The target is a DUF2237 domain-containing protein: MNSHEKNVLNEKLETCSLQPLTGFNRNGDCRISAADRGRHGVCAQVTRAFLEFTRRRGNDLYTPDRLGGFPGLKPGDRWCLCEDRWQEAFDHGVAPPVIMAATHARVLDRIPLARIETHALATPTDG

The starting binder is a nanobody (VHH), numbered sequentially along its chain: EVQLLESGGGEVQPGGSLRLSCAASGFAVRSAPTSWYRQAPGKQREWVSTILIRGTTDYAESVKGRFTISRDNAKNTLYLQMSSLRAEDTAVYYCAKIPQWPLPGTGIGISWGQGTLVTVKP

Structure prediction before any mutation:
């Protein structure tokens, strides 16, 4: 029933990650619903630099929170980021690479496609 | 090894112009997105402008209409043409190469130059 969700390439929104299980609704994809004030539409492959930077800025994605259902992230994990947190990291030169196919089209309401493309995670093969 | 060497900084009056250059080695400037960032004294580093592989340009709102990013593929050099300079443009300006292939967990990210100082006198 959610086949109308589109990514920033105007194609069907793909799954960001099932392990760790991401998404505002913890269903693996980066949908932006009305309840999602943070607009967690950016599927990013987090880096150590990003995790340390965003933690210092009040966004601790490293520490697990079992009561809140948050697993804690390691470098290399894919996660649906708040778009403002991605933009903040971009402005300071520490934005993580973005999985374009799993990043929601609504992100483009606030962040230009060209900006996101500078951090597109390359796909080395079609296999 | 990737190297980025900025030049062209200096003192300028408000309303003046400067052109910054960034000589690149270890990669072709046409092969990666490249950017300018700046850091004013006592402030955090901030993004200024990016040119993509295909030549599309993007600018921070604070510099739109005043700064122009460009490159010369034959000289392997990135440029920032700055005009209508203001006191708030005073900063060290850094050239940066955006990686195409950051490895997870490696810590490899943006490659930075050493910076060039731009001072806009009061």
């Amino acid at each position: 029933m959610n086949s109308h969700e589109k990514n920033v390439l105007n194609e069907k929104l793909e799954t960001c990650s099932l392990q760790p299980l991401t998404g505002f609704n913890r269903n693996g994809d980066c949908r932006i619903s009305a309840a999602d004030r943070g607009r967690h539409g950016v599927c990013a492959q987090v880096t150590r630099a990003f995790l340390e930077f965003t933690r210092r800025r009040g966004n601790d994605l490293y520490t697990p929170d079992r009561l809140g259902g948050f697993p804690g992230l390691k470098p290399g994990d894919r996660w649906c980021l708040c778009e403002d947190r991605w933009q903040e990291a971009f402005d300071h030169g520490v934005a993580p690479p973005v999985i374009m196919a799993a990043t929601h089209a609504r992100v483009l309401d606030r962040i230009p496609l060209a900006r996101i493309e500078t951090h597109a995670l390359a796909t080395p093969t079609d296999g | 090894e990737v190297q980025l060497l900025e030049s062209g900084g200096g003192e300028v009056q408000p309303g003046g112009s400067l052109r910054l250059s960034c000589a690149a080695s270890g990669f072709a400037v046409r092969s990666a997105p490249t950017s300018w960032y700046r850091q004013a004294p006592g402030k955090q580093r901030e993004w200024v402008s990016t040119i993509l592989i295909r030549g599309t340009t993007d600018y921070a709102e604070s510099v739109k209409g005043r700064f122009t990013i460009s490159r010369d593929n034959a000289k392997n050099t990135l440029y920032l043409q700055m005009s209508s300079l203001r006191a708030e443009d005073t900063a060290v300006y850094y050239c940066a190469k955006i990686p195409q292939w950051p490895l997870p967990g490696t810590g490899i990210g943006i490659s930075w130059g050493q910076g060039t100082l731009v001072t806009v006198k009061p």

All structures and outcomes described here are computed predictions, and real binding may differ.

## Variant 1: Asp58Glu

Predicted affinity for the target falls sharply after Asp58Glu. In the starting design, our first parent, Asp58 of CDR2 forms a salt bridge with the target's Arg115. Glutamate keeps the negative charge and adds one methylene group, yet the binder can no longer be placed on the target with confidence. This suggests that the reach of the side chain matters as well as its charge. The parent is kept.

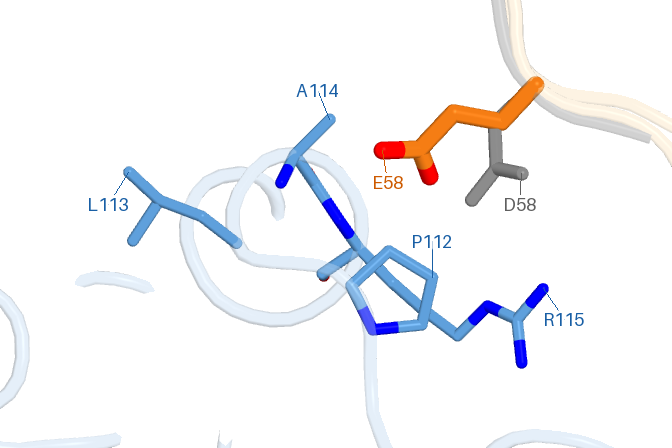
Asp58Glu is overlaid on the parent's pose, with the old side chain in gray, the new one in orange and target residues Pro112, Leu113, Ala114 and Arg115 in blue. Each close-up shows one of several predicted models, with close polar atoms joined by dashes; the text follows the consensus of the predictions, so the two can differ.

## Variant 2: Asp58Pro/Pro104Thr

Compared with the parent, Asp58Pro/Pro104Thr ranks far lower for predicted binding. Proline at position 58 has no charge to offer the target's Arg115, while threonine replaces a CDR3 proline that rests against the target's Gln45 and Gly76. No reliable complex emerges. Losing the salt bridge is a plausible cause, but the two substitutions cannot be judged separately, and neither is kept.

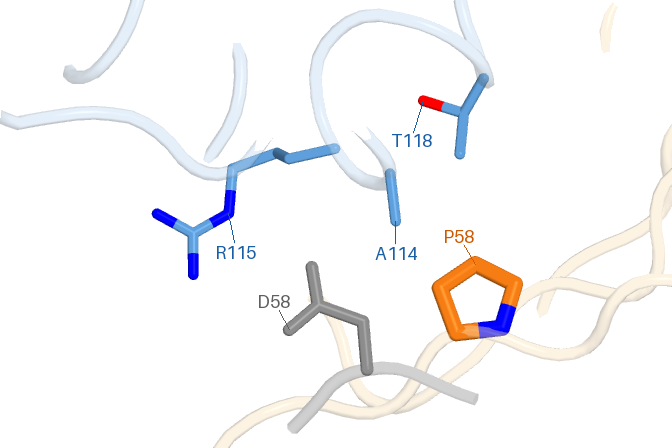
Asp58Pro is shown with target residues Ala114, Arg115 and Thr118.

## Variant 3: Ile98Leu/Pro102Ala

When Ile98Leu/Pro102Ala is introduced into the parent, modelled binding declines steeply. Both positions lie in CDR3, where Ile98 packs against the target's Thr118 and Pro102 only grazes its Leu121. Leucine moves the side-chain branch one carbon outward, and alanine frees a backbone that proline restrained. Either could explain why the binder's placement becomes uncertain, and the pair is set aside.

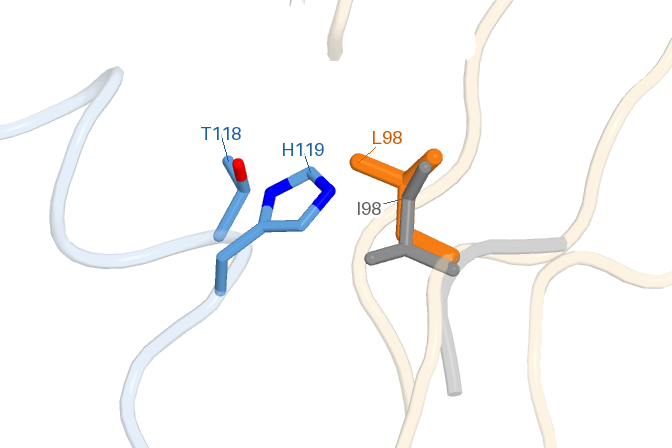
Ile98Leu appears beside target residues Thr118 and His119.

## Variant 4: Ile98Pro/Gly105Val

On this prediction, Ile98Pro/Gly105Val would make binding much weaker. Proline replaces the side chain that meets the target's Thr118 and removes a backbone hydrogen-bond donor. Valine adds bulk farther along CDR3, where Gly105 lightly touches the target's Gly76. Both restrict the backbone and might distort the loop, although there is no dependable pose in which to check this. The parent stands.

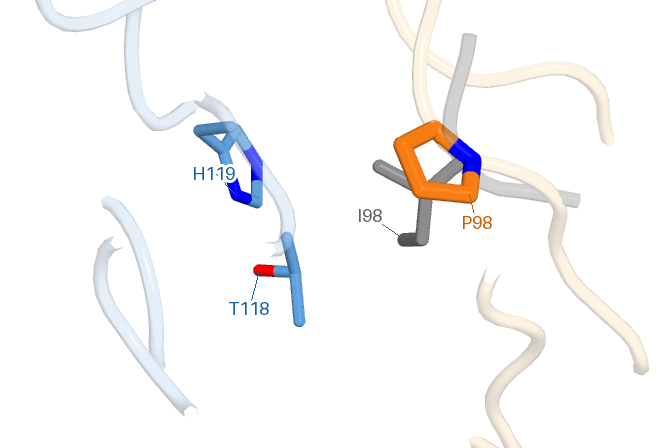
Ile98Pro is drawn with target residues Thr118 and His119.

## Variant 5: Trp101Thr

Expected affinity is greatly reduced after Trp101Thr. In the parent, this CDR3 tryptophan makes only a glancing contact with the target's Ala122, yet exchanging its large aromatic ring for a small polar side chain leaves no convincing bound arrangement. So slight a contact does not explain so large a loss. Trp101 stays.

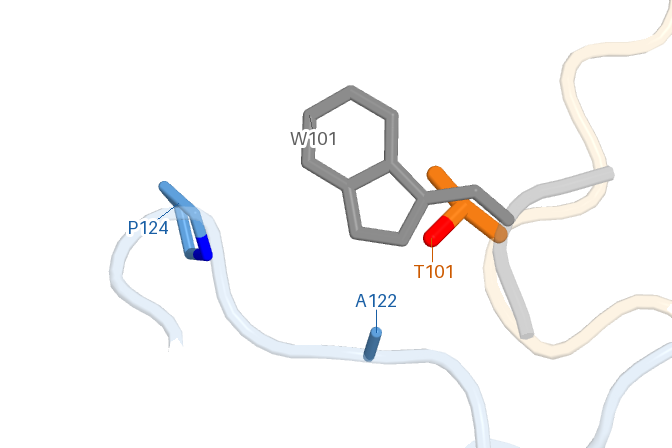
Trp101Thr is shown near target residues Ala122 and Pro124.

## Variant 6: Ile98Ser

Set against the parent, Ile98Ser ranks lower for predicted binding. Serine is smaller and more polar than the isoleucine that lies against the target's Thr118, and the variant has no well-defined pose. Threonine carries a methyl group as well as a hydroxyl, so it can make good use of a nonpolar neighbor. With position 98 changed alone, we can infer that this packing probably helps, and Ile98 is retained.

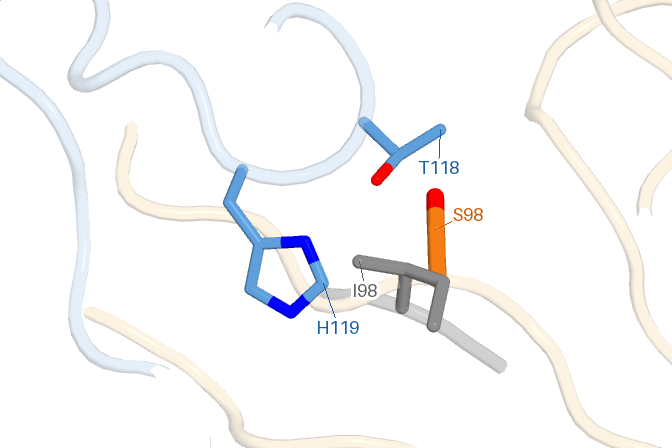
Ile98Ser is seen alongside target residues Thr118 and His119.

## Variant 7: Pro102Ile

With Pro102Ile in the parent, computed binding improves greatly. Proline brushes only the target's Leu121, whereas isoleucine lightly touches its Leu121, Ala122 and Pro124, a nonpolar stretch that suits an aliphatic side chain. Next door, the binder's Trp101 gains a hydrogen bond between its backbone and that of the target's Ala122.

Because the isoleucine's own contacts are slight, much of the benefit may come from releasing proline's constraint and letting CDR3 settle along the target. This variant becomes the parent.

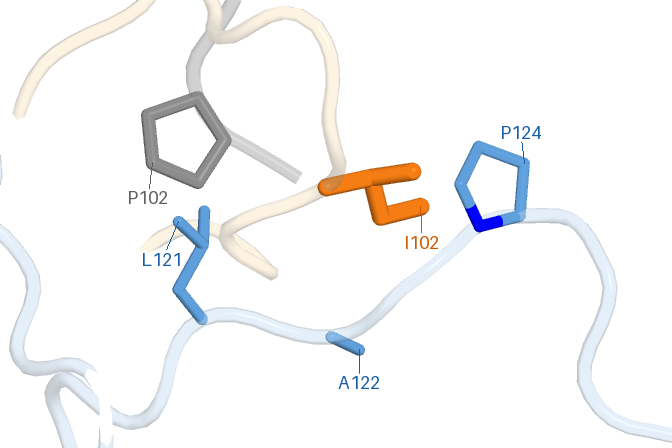
Pro102Ile is shown with target residues Leu121, Ala122 and Pro124, with the old binder overlaid on the new pose.

## Variant 8: Trp101Gly/Ile102Val

Trp101Gly/Ile102Val is predicted to make binding far weaker. In the new parent, Trp101 packs against the target's Pro97, His119 and Leu121 and hydrogen-bonds to the backbone of its Thr118, in addition to the backbone bond with Ala122. Glycine removes the whole side chain, while valine shortens position 102 by one carbon, and no trustworthy pose remains. The missing ring is the likelier cause, though this pair does not isolate it. Both substitutions are dropped.

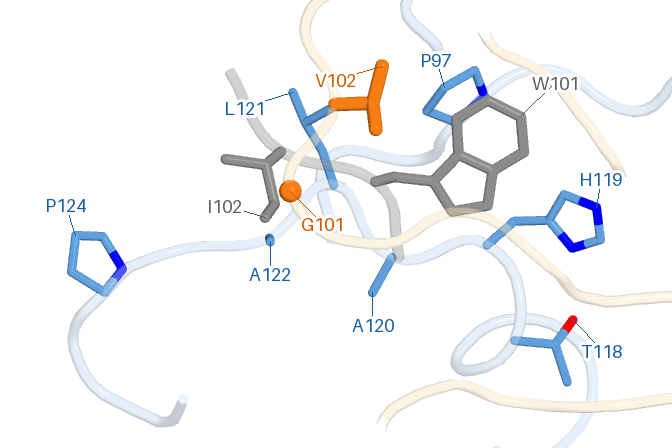
Trp101Gly/Ile102Val is drawn with target residues Pro97, Thr118 through Ala122, and Pro124.

## Variant 9: Trp101Thr

Predicted affinity drops steeply after Trp101Thr, now made in the parent carrying Ile102. Threonine manages only a faint contact with the target's Ala122, with none of tryptophan's packing or hydrogen bonds. An indole ring offers both a broad surface and an NH donor, and threonine is probably too short to stand in for either. Tryptophan is favored in both backgrounds and is kept.

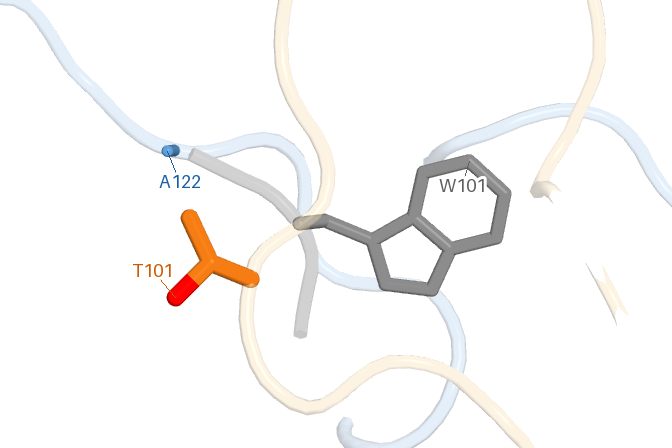
Trp101Thr appears beside target residue Ala122, with the old binder overlaid on the new pose.

## Variant 10: Trp101Leu/Leu103Tyr

Relative to the parent, Trp101Leu/Leu103Tyr ranks much lower for modelled binding. The parent's Leu103, also in CDR3, lies against the target's Leu121, Thr123 and Pro124 and shares a backbone hydrogen bond with its Ala122. Tyrosine puts a larger ring there, while leucine at position 101 stays hydrophobic but lacks the indole's breadth and donor. The complex is no longer confidently predicted. Either substitution could be responsible, and the parent is unchanged.

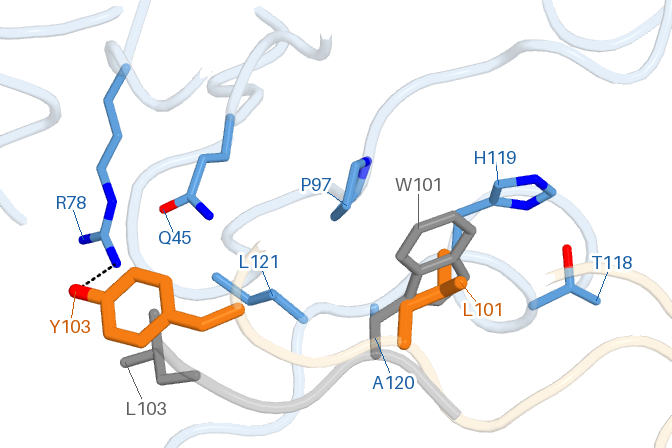
Trp101Leu/Leu103Tyr is shown with target residues Gln45, Arg78, Pro97 and Thr118 through Leu121.

## Variant 11: Pro33Leu

When Pro33Leu enters the parent, expected binding declines sharply. Pro33 in CDR1 sits against the target's Thr118, and with leucine the binder finds no reliable placement. Both side chains are nonpolar, so the preference may reflect proline's compact shape or its hold on the CDR1 backbone. Pro33 remains.

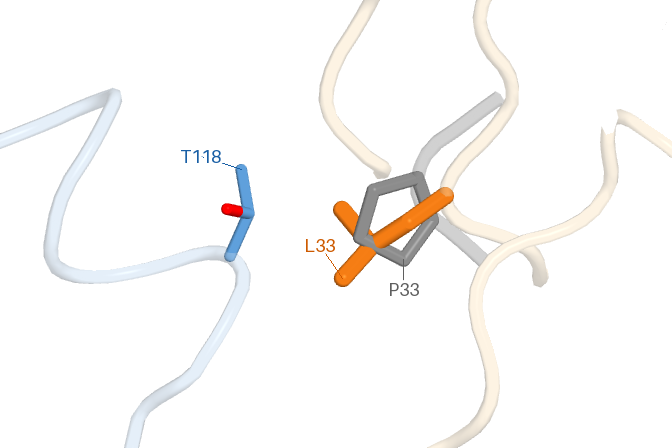
Pro33Leu is drawn next to target residue Thr118.

## Variant 12: Trp101Ile/Leu103Ala

By this prediction, Trp101Ile/Leu103Ala would weaken binding greatly. The substitutions shrink two CDR3 side chains that both pack against the target's Leu121, and the resulting pose is uncertain. Keeping these positions nonpolar seems insufficient without the size and shape to cover the target's surface. Leu103 is not changed alone, so its own contribution is unresolved. Neither substitution goes forward.

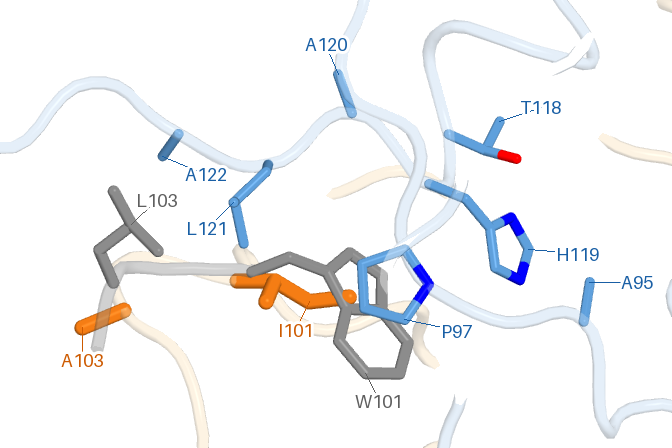
Trp101Ile/Leu103Ala appears with target residues Ala95, Pro97 and Thr118 through Ala122.

## Variant 13: Leu52His

Computed affinity is much lower after Leu52His. Leu52 in CDR2 rests on the target's Ala114 and Thr118, about one helical turn apart. Their methyl groups plausibly suit leucine better than the flat, more polar ring of histidine, although the variant yields no dependable structure to confirm this. The parent keeps Leu52.

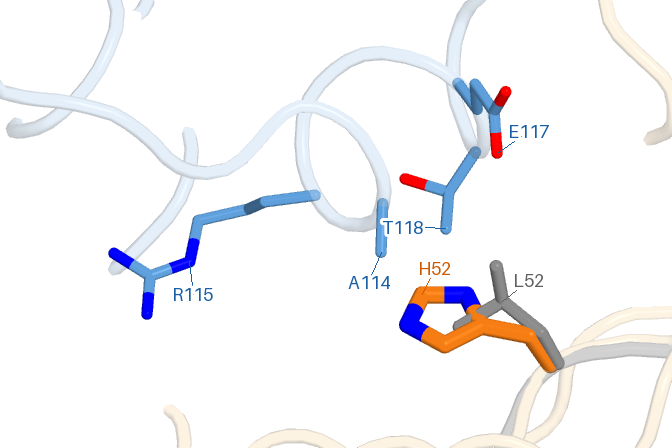
Leu52His is overlaid on the parent's pose beside target residues Ala114, Arg115, Glu117 and Thr118.

## Variant 14: Thr106Val

Benchmarked against the parent, Thr106Val ranks higher for predicted binding. Thr106 in CDR3 has no consistent contact with the target, while valine lightly touches the target's Gln45 and Pro97. The substitution trades a hydroxyl for a methyl group with little change in shape, which may be more comfortable beside a proline ring. Such light contacts make that explanation tentative. The variant, carrying Ile102 and Val106, becomes the parent.

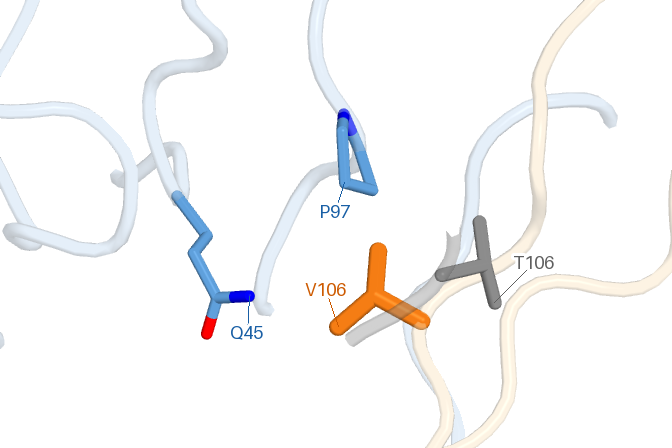
Thr106Val is shown with target residues Gln45 and Pro97.

## Variant 15: Pro104Gly/Gly105Asp

When Pro104Gly/Gly105Asp is added to the parent, modelled binding improves. In this parent, neither Pro104 nor Gly105 keeps a steady contact with the target. Afterward, the backbone of Gly104 hydrogen-bonds to the target's Gln45, Asp105 grazes that same residue, and the binder's Val106 gains packing against the target's Pro75.

Removing a proline and shifting the flexible glycine by one position may let CDR3 turn in a way that fits this surface better. The credit belongs to the pair, and both substitutions are carried into the new parent.

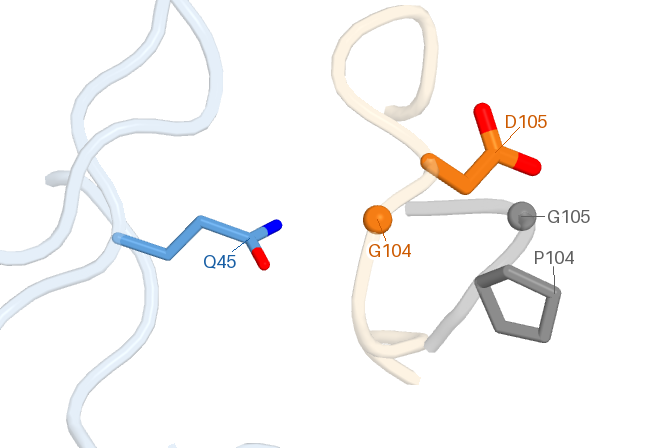
Pro104Gly/Gly105Asp is drawn beside target residue Gln45, with the old binder overlaid on the new pose.

## Variant 16: Ile102Asn

Ile102Asn is expected to make binding weaker. The parent's Ile102 lightly contacts the target's Gln45 and Leu121. Asn102 forms a hydrogen bond to Gln45 through its backbone, but the binder's Trp101 loses its bond to the backbone of the target's Thr118. A new hydrogen bond therefore need not be a net gain. As with Pro102Ile, position 102 appears to act partly through how it seats Trp101. Isoleucine is retained.

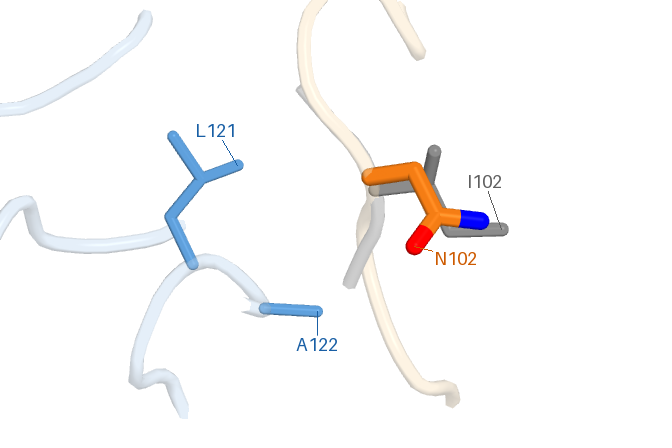
Ile102Asn is shown near target residues Leu121 and Ala122.

## Variant 17: Asp58Gly/Gly104Ile

Predicted affinity is greatly reduced after Asp58Gly/Gly104Ile. Glycine at position 58 removes the carboxylate that pairs with the target's Arg115. Isoleucine at position 104 adds bulk and restricts the backbone where it bonds to the target's Gln45. The binder cannot be positioned confidently, and either site or both could account for the loss. The parent is kept.

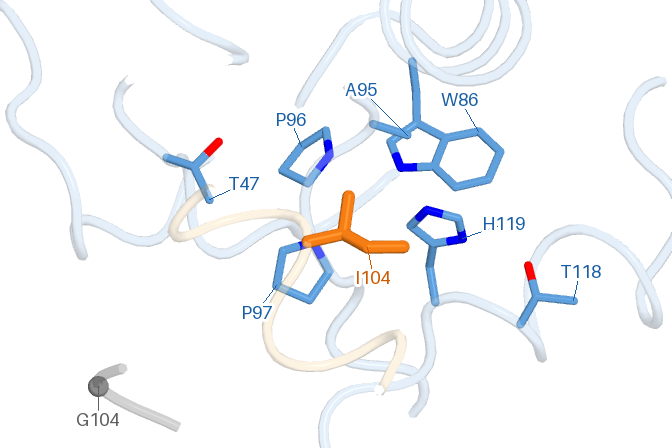
Gly104Ile is overlaid on the parent's pose among target residues including Thr47, Trp86, Pro97 and His119.

## The best design and what the target favors

The highest-ranked design is variant 15, which carries Pro102Ile/Pro104Gly/Gly105Asp/Thr106Val. It is predicted to bind far better than the starting design, and its interface is modelled with confidence.

Its sequence is: EVQLLESGGGEVQPGGSLRLSCAASGFAVRSAPTSWYRQAPGKQREWVSTILIRGTTDYAESVKGRFTISRDNAKNTLYLQMSSLRAEDTAVYYCAKIPQWILGDVGIGISWGQGTLVTVKP

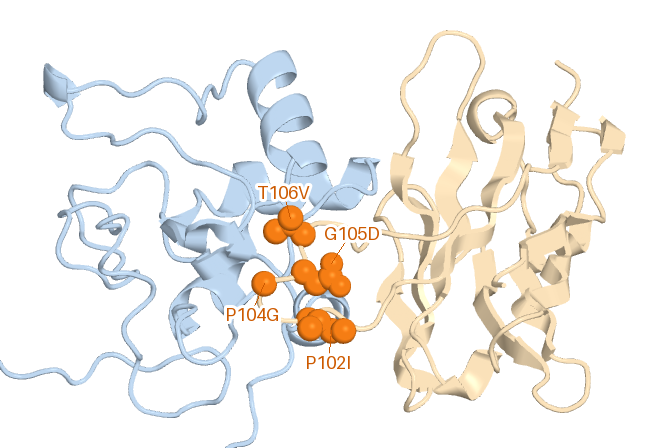
The whole final complex shows the target in pale blue and the binder in pale orange, with side chains that differ from the start as orange spheres.

Around the target's helical Ala114, Arg115 and Thr118, the predictions favor nonpolar packing beside a well-placed charge. The binder's Pro33, Leu52 and Ile98 all meet Thr118, and its short, acidic Asp58 pairs with Arg115. Single substitutions argue against leucine at position 33, histidine at 52, serine at 98 and even glutamate at 58.

Other contacts are modelled but untested by substitution. The binder's Arg54 forms a salt bridge with the target's Glu117. In the framework, the aromatic Tyr37, Trp47 and Trp112, helped by Ile110 of CDR3, cover the target's Phe90, Asp91 and Gly93, while the binder's Gln44 hydrogen-bonds to the target's Arg57 and His92.

In CDR3, the predictions strongly favor tryptophan at position 101, where it spans the target's Pro97 and His119 through Leu121 and bonds to the target's backbone at Thr118 and Ala122. Every variant that replaces it ranks far lower. Beside it, they prefer isoleucine at 102 to proline or asparagine, with Leu103 left in place against the target's Leu121. Farther along, they favor Gly104 and Asp105 together near the target's Gln45, and a small nonpolar valine at 106 against its Pro75. On these predictions, the changes to avoid are those that shrink or unseat the binder's Trp101, put polar side chains in place of the packing around the target's Thr118, or disturb the salt bridge to its Arg115.